A tryptophan on a strand, with greasy neighbours and an acidic loop close by, marks the site we are looking at on an SRPBCC family protein from Streptomyces alkaliphilus. Our binder is an 87-residue miniprotein. Every structure and outcome here comes from computation, with no affinity ever measured.

Here is the target: MLKVGSLDSPSAALTLSRPVRPFDDELMLDFLVTARGEWGRVETAVSVWVTDGLGDFLASLSEDFRGWKGSRVWKSPDHSLRVSAEHRSRGRVHLTWTLSGTDIERPWDFSCTTVHPAGEDMRHLAADVRDFLRVATE

And here is the starting binder: RKYISLEEAKEKLKERAEELLEDEEDAEDLSMSALYVPEFNVYLAVFFGADGEARAKGYMYADTGEISVSSDEERVLRALRVVRAAQ

The two are predicted to dock like this:
């Protein structure tokens, strides 16, 4: 289980859990993403490639600690999880996590934002995500 | 390096899915949704029966032409989520 921290009190606590590779001969692995607040919880299953780029995406943000213009975006292959990153004042990276349902007939999404210092703290988050996903490939 | 075209991939993947499902009562006249996955240099496809239900999935390596197909429900549903997202 990975709990995503934040400098501020986010509107929802964000966790990644249950990493699994259900078939050794498949190109994908799964995990759950959960957003929990006083209002309840929202959860969706995420399928990613076994060579997933989420950790690499977060690492790339840490390399650009001086900032960038606009948003940088990563999406899971099934679009159930989207991460949008903005570099804001005082060296703060705002990550907006968008969870989406996989049932096309009953679409939903939910977004929450976590705030991270640029640089080393973002590097730690990237490493934590890589370690979380590596458990599924063991 | 030489890559197999999307059109050739669709044709070959469909042939393999039809062979896999030839004894299925509901699986005549398969339709297909496919995409290219650059991370593995593969074509990924999902095949639908006449009732609109996903019945099979397959992939083909674009450089070698190696094919894998399956009618396993869990594997098909996972491929389906990716293919639908790409539309």
């Amino acid at each position: 289980m990975l709990k995503v921290g934040s400098l501020d009190s986010p509107s929802a606590a964000l966790t990644l859990s249950r990493p699994v590779r259900p078939f050794d001969d498949e190109l994908m692995l799964d995990f759950l993403v959960t957003a929990r607040g006083e209002w309840g919880r929202v959860e969706t299953a995420v399928s990613v490639w076994v060579t997933d780029g989420l950790g690499d995406f977060l690492a790339s943000l840490s390399e650009d600690f001086r900032g960038w213009k606009g948003s940088r975006v990563w999406k899971s292959p099934d679009h159930s999880l989207r991460v949008s990153a903005e570099h804001r004042s005082r060296g703060r990276v705002h990550l907006t996590w968008t969870l989406s349902g996989t049932d096309i007939e009953r679409p939903w999404d939910f977004s929450c934002t976590t705030v991270h210092p640029a640089g080393e703290d973002m590097r730690h988050l990237a490493a934590d995500v890589r370690d979380f996903l590596r458990v599924a490939t063991e | 390096r030489k890559y197999i075209s999307l059109e050739e991939a669709k044709e070959k993947l469909k042939e393999r899915a039809e062979e896999l499902l030839e004894d299925e009562e509901d699986a005549e006249d398969l339709s297909m949704s496919a995409l290219y996955v650059p991370e593995f240099n593969v074509y990924l496809a999902v095949f639908f029966g006449a009732d609109g239900e996903a019945r099979a999935k397959g992939y083909m390596y674009a450089d070698t032409g190696e094919i894998s197909v399956s009618s396993d429900e869990e594997r098909v549903l996972r491929a389906l989520r990716v293919v639908r997202a790409a539309q």

At the outset, the binder's Val37, Glu39, Phe40 and Val82 gather around target Trp49, while its second helix reaches toward target Phe23, Asp25, Glu26 and Asp30. We compare each candidate with the parent, meaning the best design so far.

## Candidate 1

We begin with E39T/R75K/R78V/V82Y. Loop residue Glu39 lies against target Trp49. On the second helix, Arg75 pairs with target Asp25 and Glu26, Arg78 pairs with Asp30, both touch Phe23, and Val82 nestles among Met28, Trp49 and Pro77.

These replacements make for a far worse predicted binder, with no reliable pose. Valine cannot form a salt bridge and tyrosine may crowd its niche, but we cannot separate the effects.

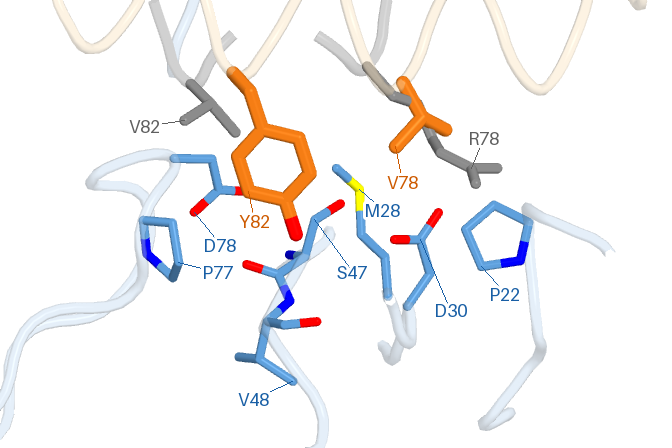
R78V and V82Y near target Met28, Asp30 and Pro77, with old side chains gray, new ones orange and target residues blue. Dashes in these pictures mark polar contacts in a single prediction; some don't hold up in repeat predictions, and the text doesn't count them.

## Candidate 2

Now take K14L/F40L/S68T. Phe40, in a loop, covers target Leu27, Trp49, Val50 and Thr51. Lys14 on the first helix and Ser68 on the fourth strand have no lasting contact.

This binder should bind more avidly than the parent, and takes its place. Leu40 keeps those neighbours except Val50, and binder Tyr59 now meets target Leu27. The smaller hydrophobe may let the surfaces settle together, though the other replacements could contribute through the fold.

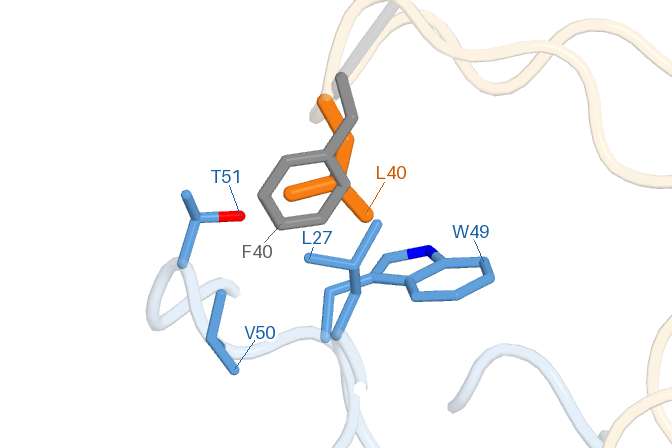
F40L beside target Leu27, Trp49, Val50 and Thr51.

## Candidate 3

R75T/R78E/R84Q changes the second helix. Arg75 and Arg78 form salt bridges with the target's acids, while Arg84 has no regular partner.

Should the binder carry these, its predicted affinity will fall sharply. The pose shifts. Thr75 still touches target Phe23 but bridges to nothing, and Glu78 lies on Met28, close to Asp30. Trading attraction for repulsion is a likely part of the cost.

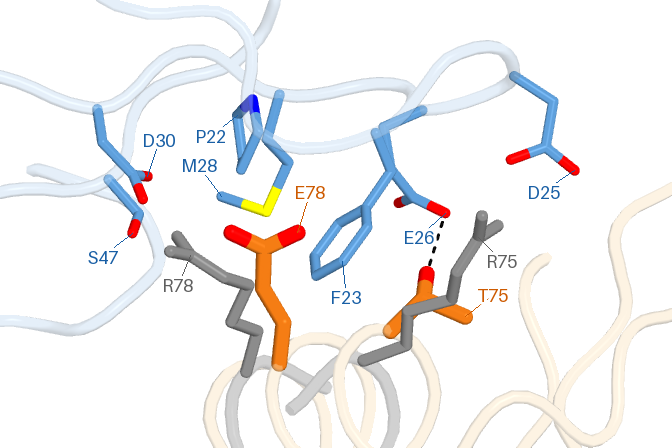
R78E and R75T near target Phe23, Asp25, Glu26 and Asp30.

## Candidate 4

Next comes E39R/L40K/R81Q. Glu39 and Leu40 both rest on target Trp49, with Leu40 also reaching Leu27 and Thr51. Arg81, on the second helix, now only grazes target Asp78 and Thr102.

The set makes for a much worse binder in the prediction, and no dependable pose emerges. One plausible cause is that lysine brings a charge into a largely hydrophobic patch.

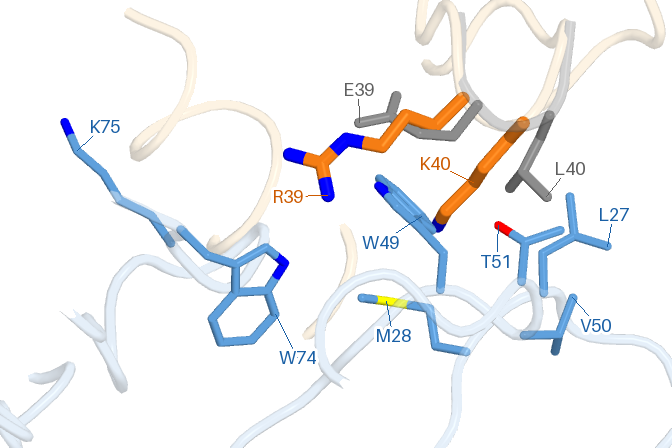
L40K and E39R, laid onto the parent's pose, near target Leu27, Trp49 and Thr51.

## Candidate 5

In V42T/Y61F/E74K/R81E, two replacements fall on strands, where Val42 presses on target Leu27 and Tyr61 brushes it. On the helix, Glu74 touches target Phe23, and Arg81 skims Asp78 and Thr102.

This binder should bind far less avidly than the parent. It has no trustworthy pose, so we can only suspect the new hydroxyl near target Leu27 or the two charge reversals.

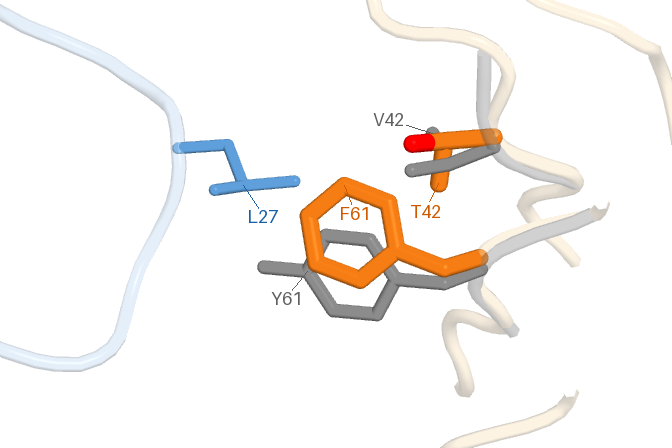
Y61F and V42T, laid onto the parent's pose, beside target Leu27.

## Candidate 6

Consider Y59A/E74A/R78E/V82I. Tyr59, on the third strand, contacts target Leu27. Glu74 contacts target Phe23, Arg78 meets Pro22 and Asp30, and Val82 sits among Met28, Trp49 and Pro77.

With these, the computed affinity drops steeply, and the binder finds no convincing placement. The alanines remove packing surface, and an acid again replaces the partner of target Asp30. Either could matter.

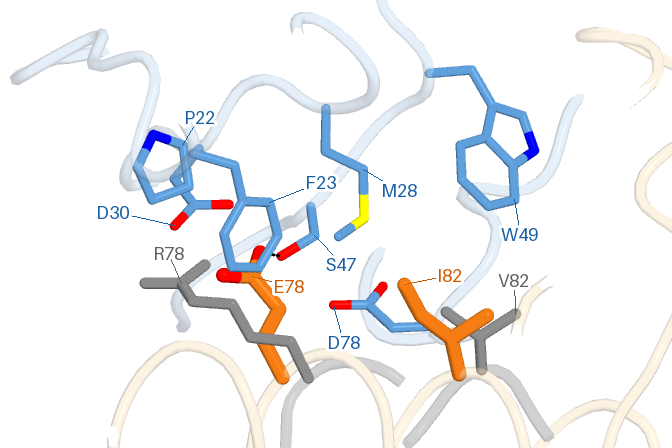
R78E and V82I near target Met28, Asp30 and Trp49.

## Candidate 7

Here we have E39I/Y61L/R78G. Glu39 leans on target Trp49, Tyr61 grazes Leu27, and Arg78 touches Pro22 while pairing with Asp30.

Against the target, these make for a worse modelled binder, in a different pose. Ile39 still meets target Trp49, Leu61 has no lasting contact, and Gly78 only skims Leu32 and Ala45. Glycine forfeits the salt bridge and tends to loosen helices, which may contribute.

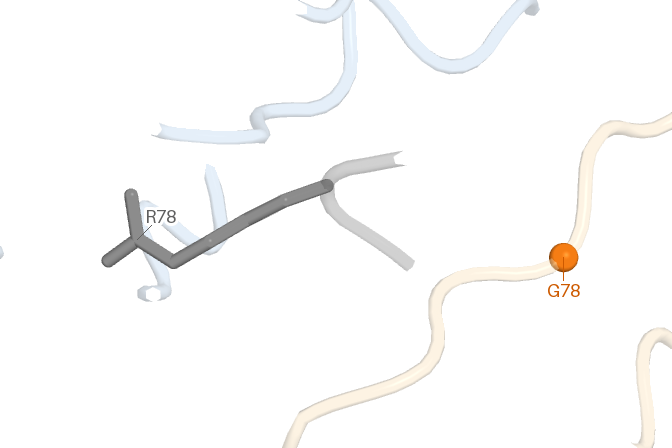
R78G, with the parent laid onto the new pose and no target residue close enough to draw.

## Candidate 8

Y36K is a lone replacement on the first strand, where Tyr36 makes no consistent contact with the target.

This binder should bind about as avidly as the parent, which we keep. Lys36 finds no partner either. A position outside the interface can apparently absorb quite a change in chemistry.

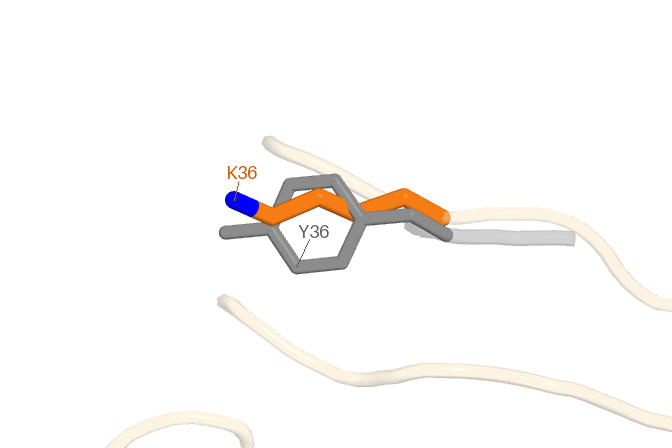
Y36K, with no target residue close enough to draw.

## Candidate 9

E74N/R78K/R81M/A85S runs along the second helix. Glu74 touches target Phe23, Arg78 meets Pro22 and Asp30, Arg81 brushes Asp78 and Thr102, and Ala85 lies against Asp78 and His79.

Should the binder carry these, its predicted affinity will hold roughly steady, so the parent stays. Yet the pose is different. Met81 rests on target Val42 and Trp108, while Asn74, Lys78 and Ser85 graze target Val20, Glu43 and Trp39 respectively. New hydrophobic packing may compensate, so we learn little about tolerance in the original pose.

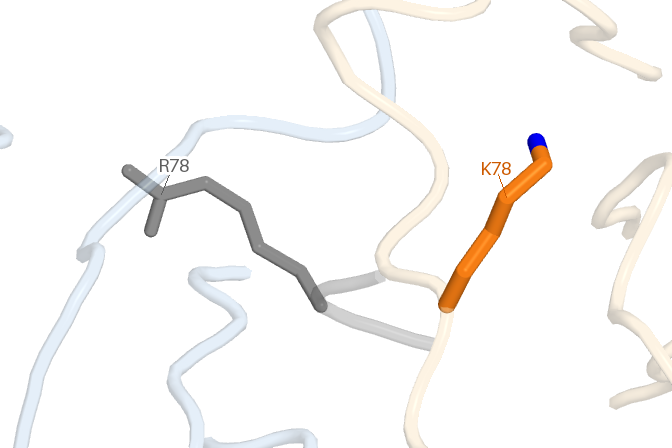
R78K, with the parent laid onto the new pose and no target residue near enough to show.

## Candidate 10

We turn to E39I/L40M/K57R/E74F. Glu39 and Leu40 adjoin target Trp49, Lys57 on the third strand pairs with target Glu26, and Glu74 lies on Phe23.

The combination makes for a far worse predicted binder, without a credible pose. Methionine stays hydrophobic and arginine stays positive, and the parent's contacts do not tell us what goes wrong.

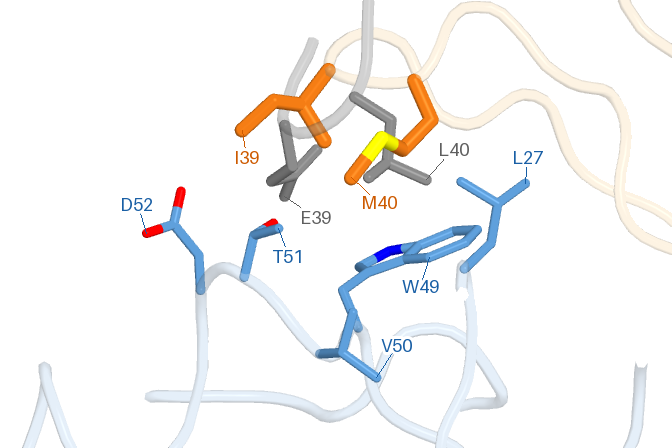
L40M and E39I near target Leu27, Trp49 and Thr51.

## Candidate 11

Y59R changes just the third-strand tyrosine that rests on target Leu27.

This binder should bind more avidly than the parent, and we carry it forward. Arg59 still lies against target Leu27, and adds a salt bridge to Glu26 and a hydrogen bond to the backbone of Asp25. This time we can credit a single replacement. Arginine probably suits this border because its hydrocarbon stem covers the leucine while its charged tip reaches the acidic loop.

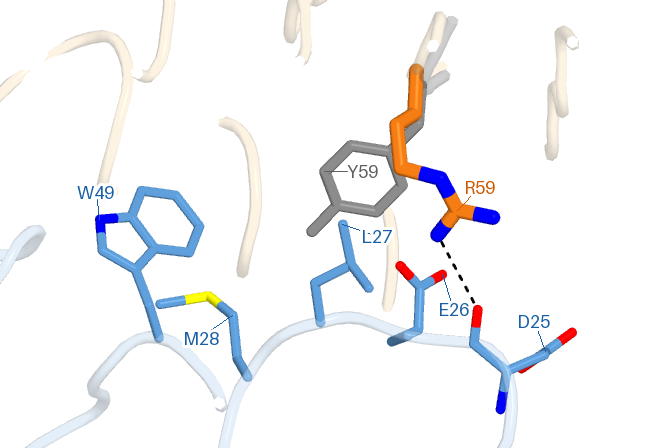
Y59R beside target Asp25, Glu26 and Leu27.

## Candidate 12

Now for V37S/E39N/K57R/Y61Q. Val37, on the first strand, joins Glu39 against target Trp49. Lys57 pairs with target Glu26, and Tyr61 brushes Leu27.

With these replacements, the expected affinity falls a long way, and the binder docks differently. Ser37 and Asn39 hydrogen-bond to target Asp30, with Asn39 also reaching Leu32 and the Arg18 backbone. Arg57 grazes target Gly101 and Ile104, and Gln61 has no partner. The new polar contacts seem a poor exchange for packing on the tryptophan.

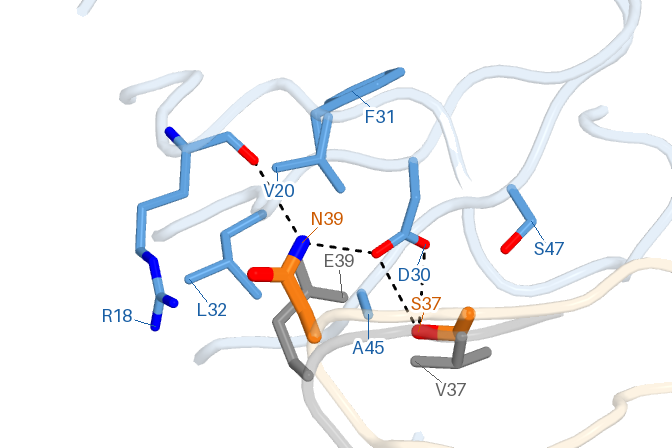
E39N and V37S near target Arg18, Asp30 and Leu32, with the parent laid onto the new pose.

## Candidate 13

Take R16K/R59Y/Y61R/D72V. Arg59 engages target Asp25, Glu26 and Leu27, Tyr61 skims Leu27, and loop residue Asp72 skims Phe23. Arg16, on the first helix, has no regular contact.

These make for a much worse modelled binder, in another pose. Tyr59 lies on target Phe23, Asp25 and Leu27 and hydrogen-bonds to Asp25, while the other new residues make no lasting contact. Losing the bridge to target Glu26 may contribute, but the earlier tyrosine-bearing parent held the original pose without it.

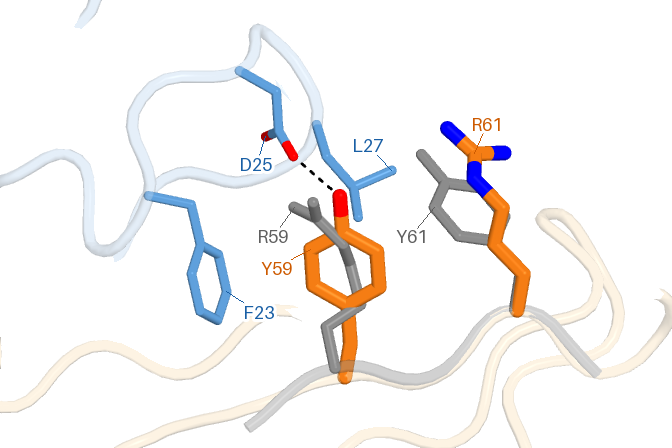
R59Y and Y61R near target Phe23, Asp25 and Leu27, with the parent laid onto the new pose.

## Candidate 14

In R59Y/M60E/E74A, Arg59 is our link to target Asp25, Glu26 and Leu27. Its strand neighbour Met60 has no steady partner on the target, and Glu74 touches Phe23.

This binder should bind far less avidly than the parent. The pose changes, with Tyr59 again on target Phe23, Asp25 and Leu27, Ala74 grazing Val20, and Glu60 unengaged. Neighbouring side chains on a strand point opposite ways, so Glu60 might be putting a charge into the binder's core.

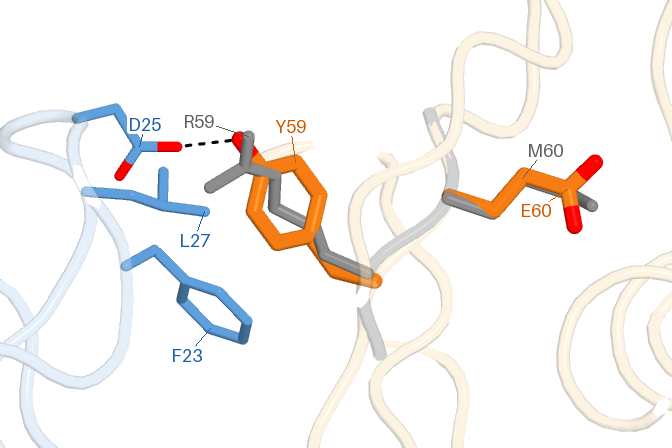
R59Y and M60E near target Phe23, Asp25 and Leu27, with the parent laid onto the new pose.

## Candidate 15

Next is R59Y/R75Q/R81K/V82I. Arg59 and Arg75 both bridge to target Glu26, and Arg75 also to Asp25. Arg81 brushes target Thr102 and Asp78, and Val82 fits among Met28, Trp49 and Pro77.

Should the binder carry these, its computed affinity will fall sharply. Ile82 keeps the valine's neighbours and adds target Asp78, Lys81 rests on Thr102, and Arg78 gains Met28. But Tyr59 retains only target Leu27, Gln75 only Phe23, and Glu74 loses Phe23. Removing two positive charges from the acidic loop probably outweighs the added packing.

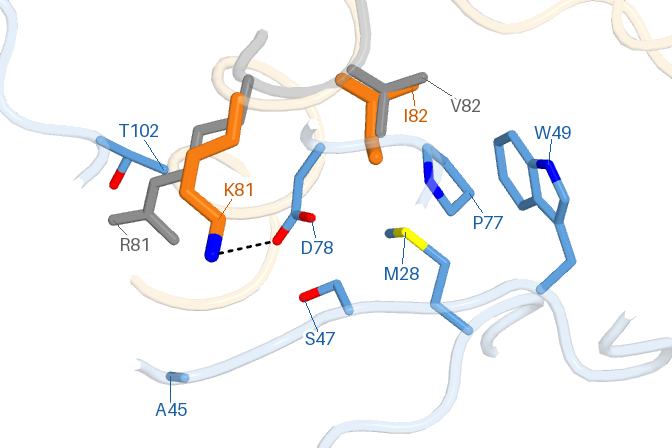
V82I and R81K near target Met28, Trp49, Asp78 and Thr102.

## Candidate 16

L40V/Y61F/A85L alters nonpolar contacts. Leu40 spans target Leu27, Trp49 and Thr51, Tyr61 grazes Leu27, and Ala85 sits against Asp78 and His79.

The trio makes for a worse predicted binder, differently placed. Phe61 packs against target Leu27, but Val40 reaches only Trp49, and Leu85 merely skims target Trp39 and Val42. Valine may be too short for its patch, or leucine too large for the alanine's place.

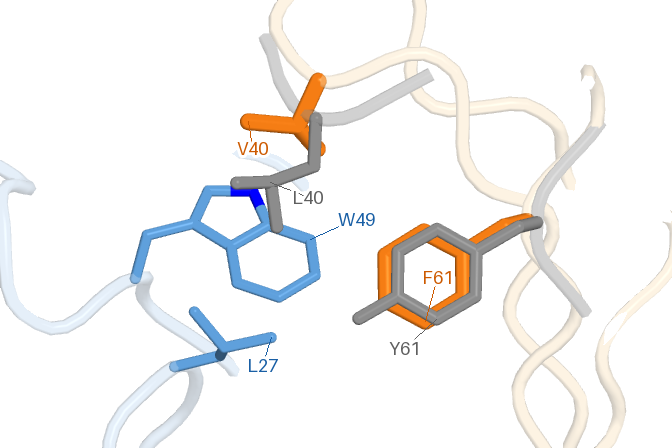
L40V and Y61F near target Leu27 and Trp49, with the parent laid onto the new pose.

## Candidate 17

R75Y replaces only the helix arginine that lies on target Phe23 and pairs with Asp25 and Glu26.

This binder should bind much less avidly than the parent. The pose shifts, taking Tyr75 to target Pro77. Arg59 loses its bridge to target Glu26, and Glu74 and Arg78 both leave Phe23. We can infer that Arg75 anchors this whole edge, with a combination of reach and charge that tyrosine lacks.

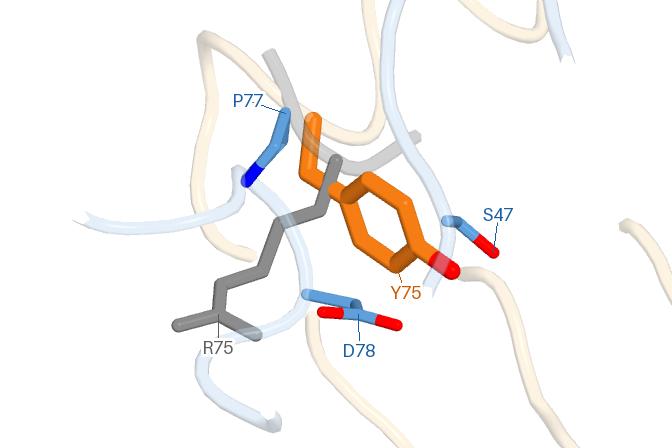
R75Y near target Ser47, Pro77 and Asp78, with the parent laid onto the new pose.

## Candidate 18

Consider E22K/A27V/R59Y/M60L. The binder's loop residues Glu22 and Ala27 have no lasting contact with the target, nor does Met60. Arg59 engages target Asp25, Glu26 and Leu27.

Should the binder carry these, its predicted affinity will rise, so it becomes the parent. Tyr59 hydrogen-bonds to target Glu26 and lies on Leu27 and Trp49. Arg78 trades target Phe23 for Met28, and Arg81 settles on Thr102. Meanwhile, Lys57 and Arg75 lose their bridges to target Glu26, and Glu74 approaches the like-charged Asp30.

Lys22, Val27 and Leu60 stay clear of the target, yet only they distinguish this design from candidate 2. They may help by adjusting the fold or overall charge, though the contacts cannot say how.

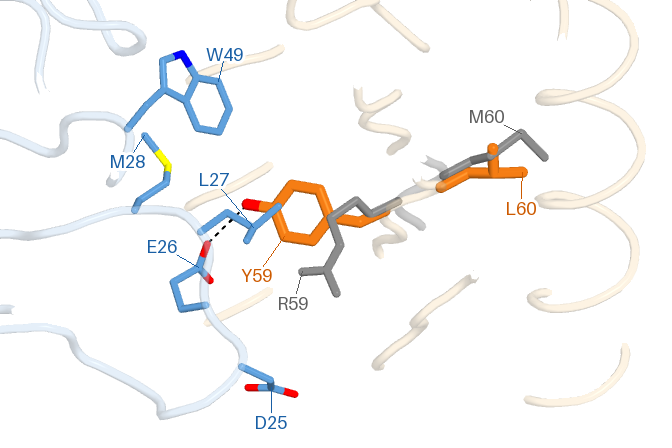
R59Y and M60L near target Glu26, Leu27 and Trp49.

## What the target wants

Candidate 18 is our best design, predicted to bind far better than the start, with a confidently modelled interface. It carries K14L/E22K/A27V/F40L/M60L/S68T, with position 59 back at tyrosine.

Here is its sequence: RKYISLEEAKEKLLERAEELLKDEEDVEDLSMSALYVPELNVYLAVFFGADGEARAKGYLYADTGEITVSSDEERVLRALRVVRAAQ

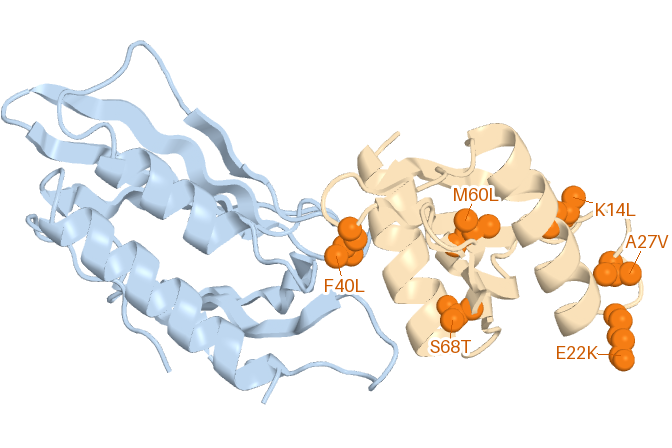
The final complex, with the target pale blue, the binder pale orange and side chains that differ from the start as orange spheres.

The predictions favor a close cover over target Trp49 and Leu27, supplied by binder Val37, Glu39, Leu40, Val42, Tyr59 and Tyr61. Position 40 seems to suit a medium-sized hydrophobe. Position 59 suits a side chain that both packs and reaches target Glu26: arginine wins the direct comparison, while tyrosine serves in the final background.

On the second helix, they favor Arg75 against target Phe23 and Asp25, Arg78 against Asp30, and compact Val82 and Ala85 toward Met28, Pro77 and His79. The evidence is clearest for Arg75, since the others change only in groups.

They disfavor removing the positive charge at 75, putting an acid at 78, or crowding the tryptophan with small polar or newly positive side chains. And they give us reason to watch residues outside the interface, which can change predicted binding without touching the target.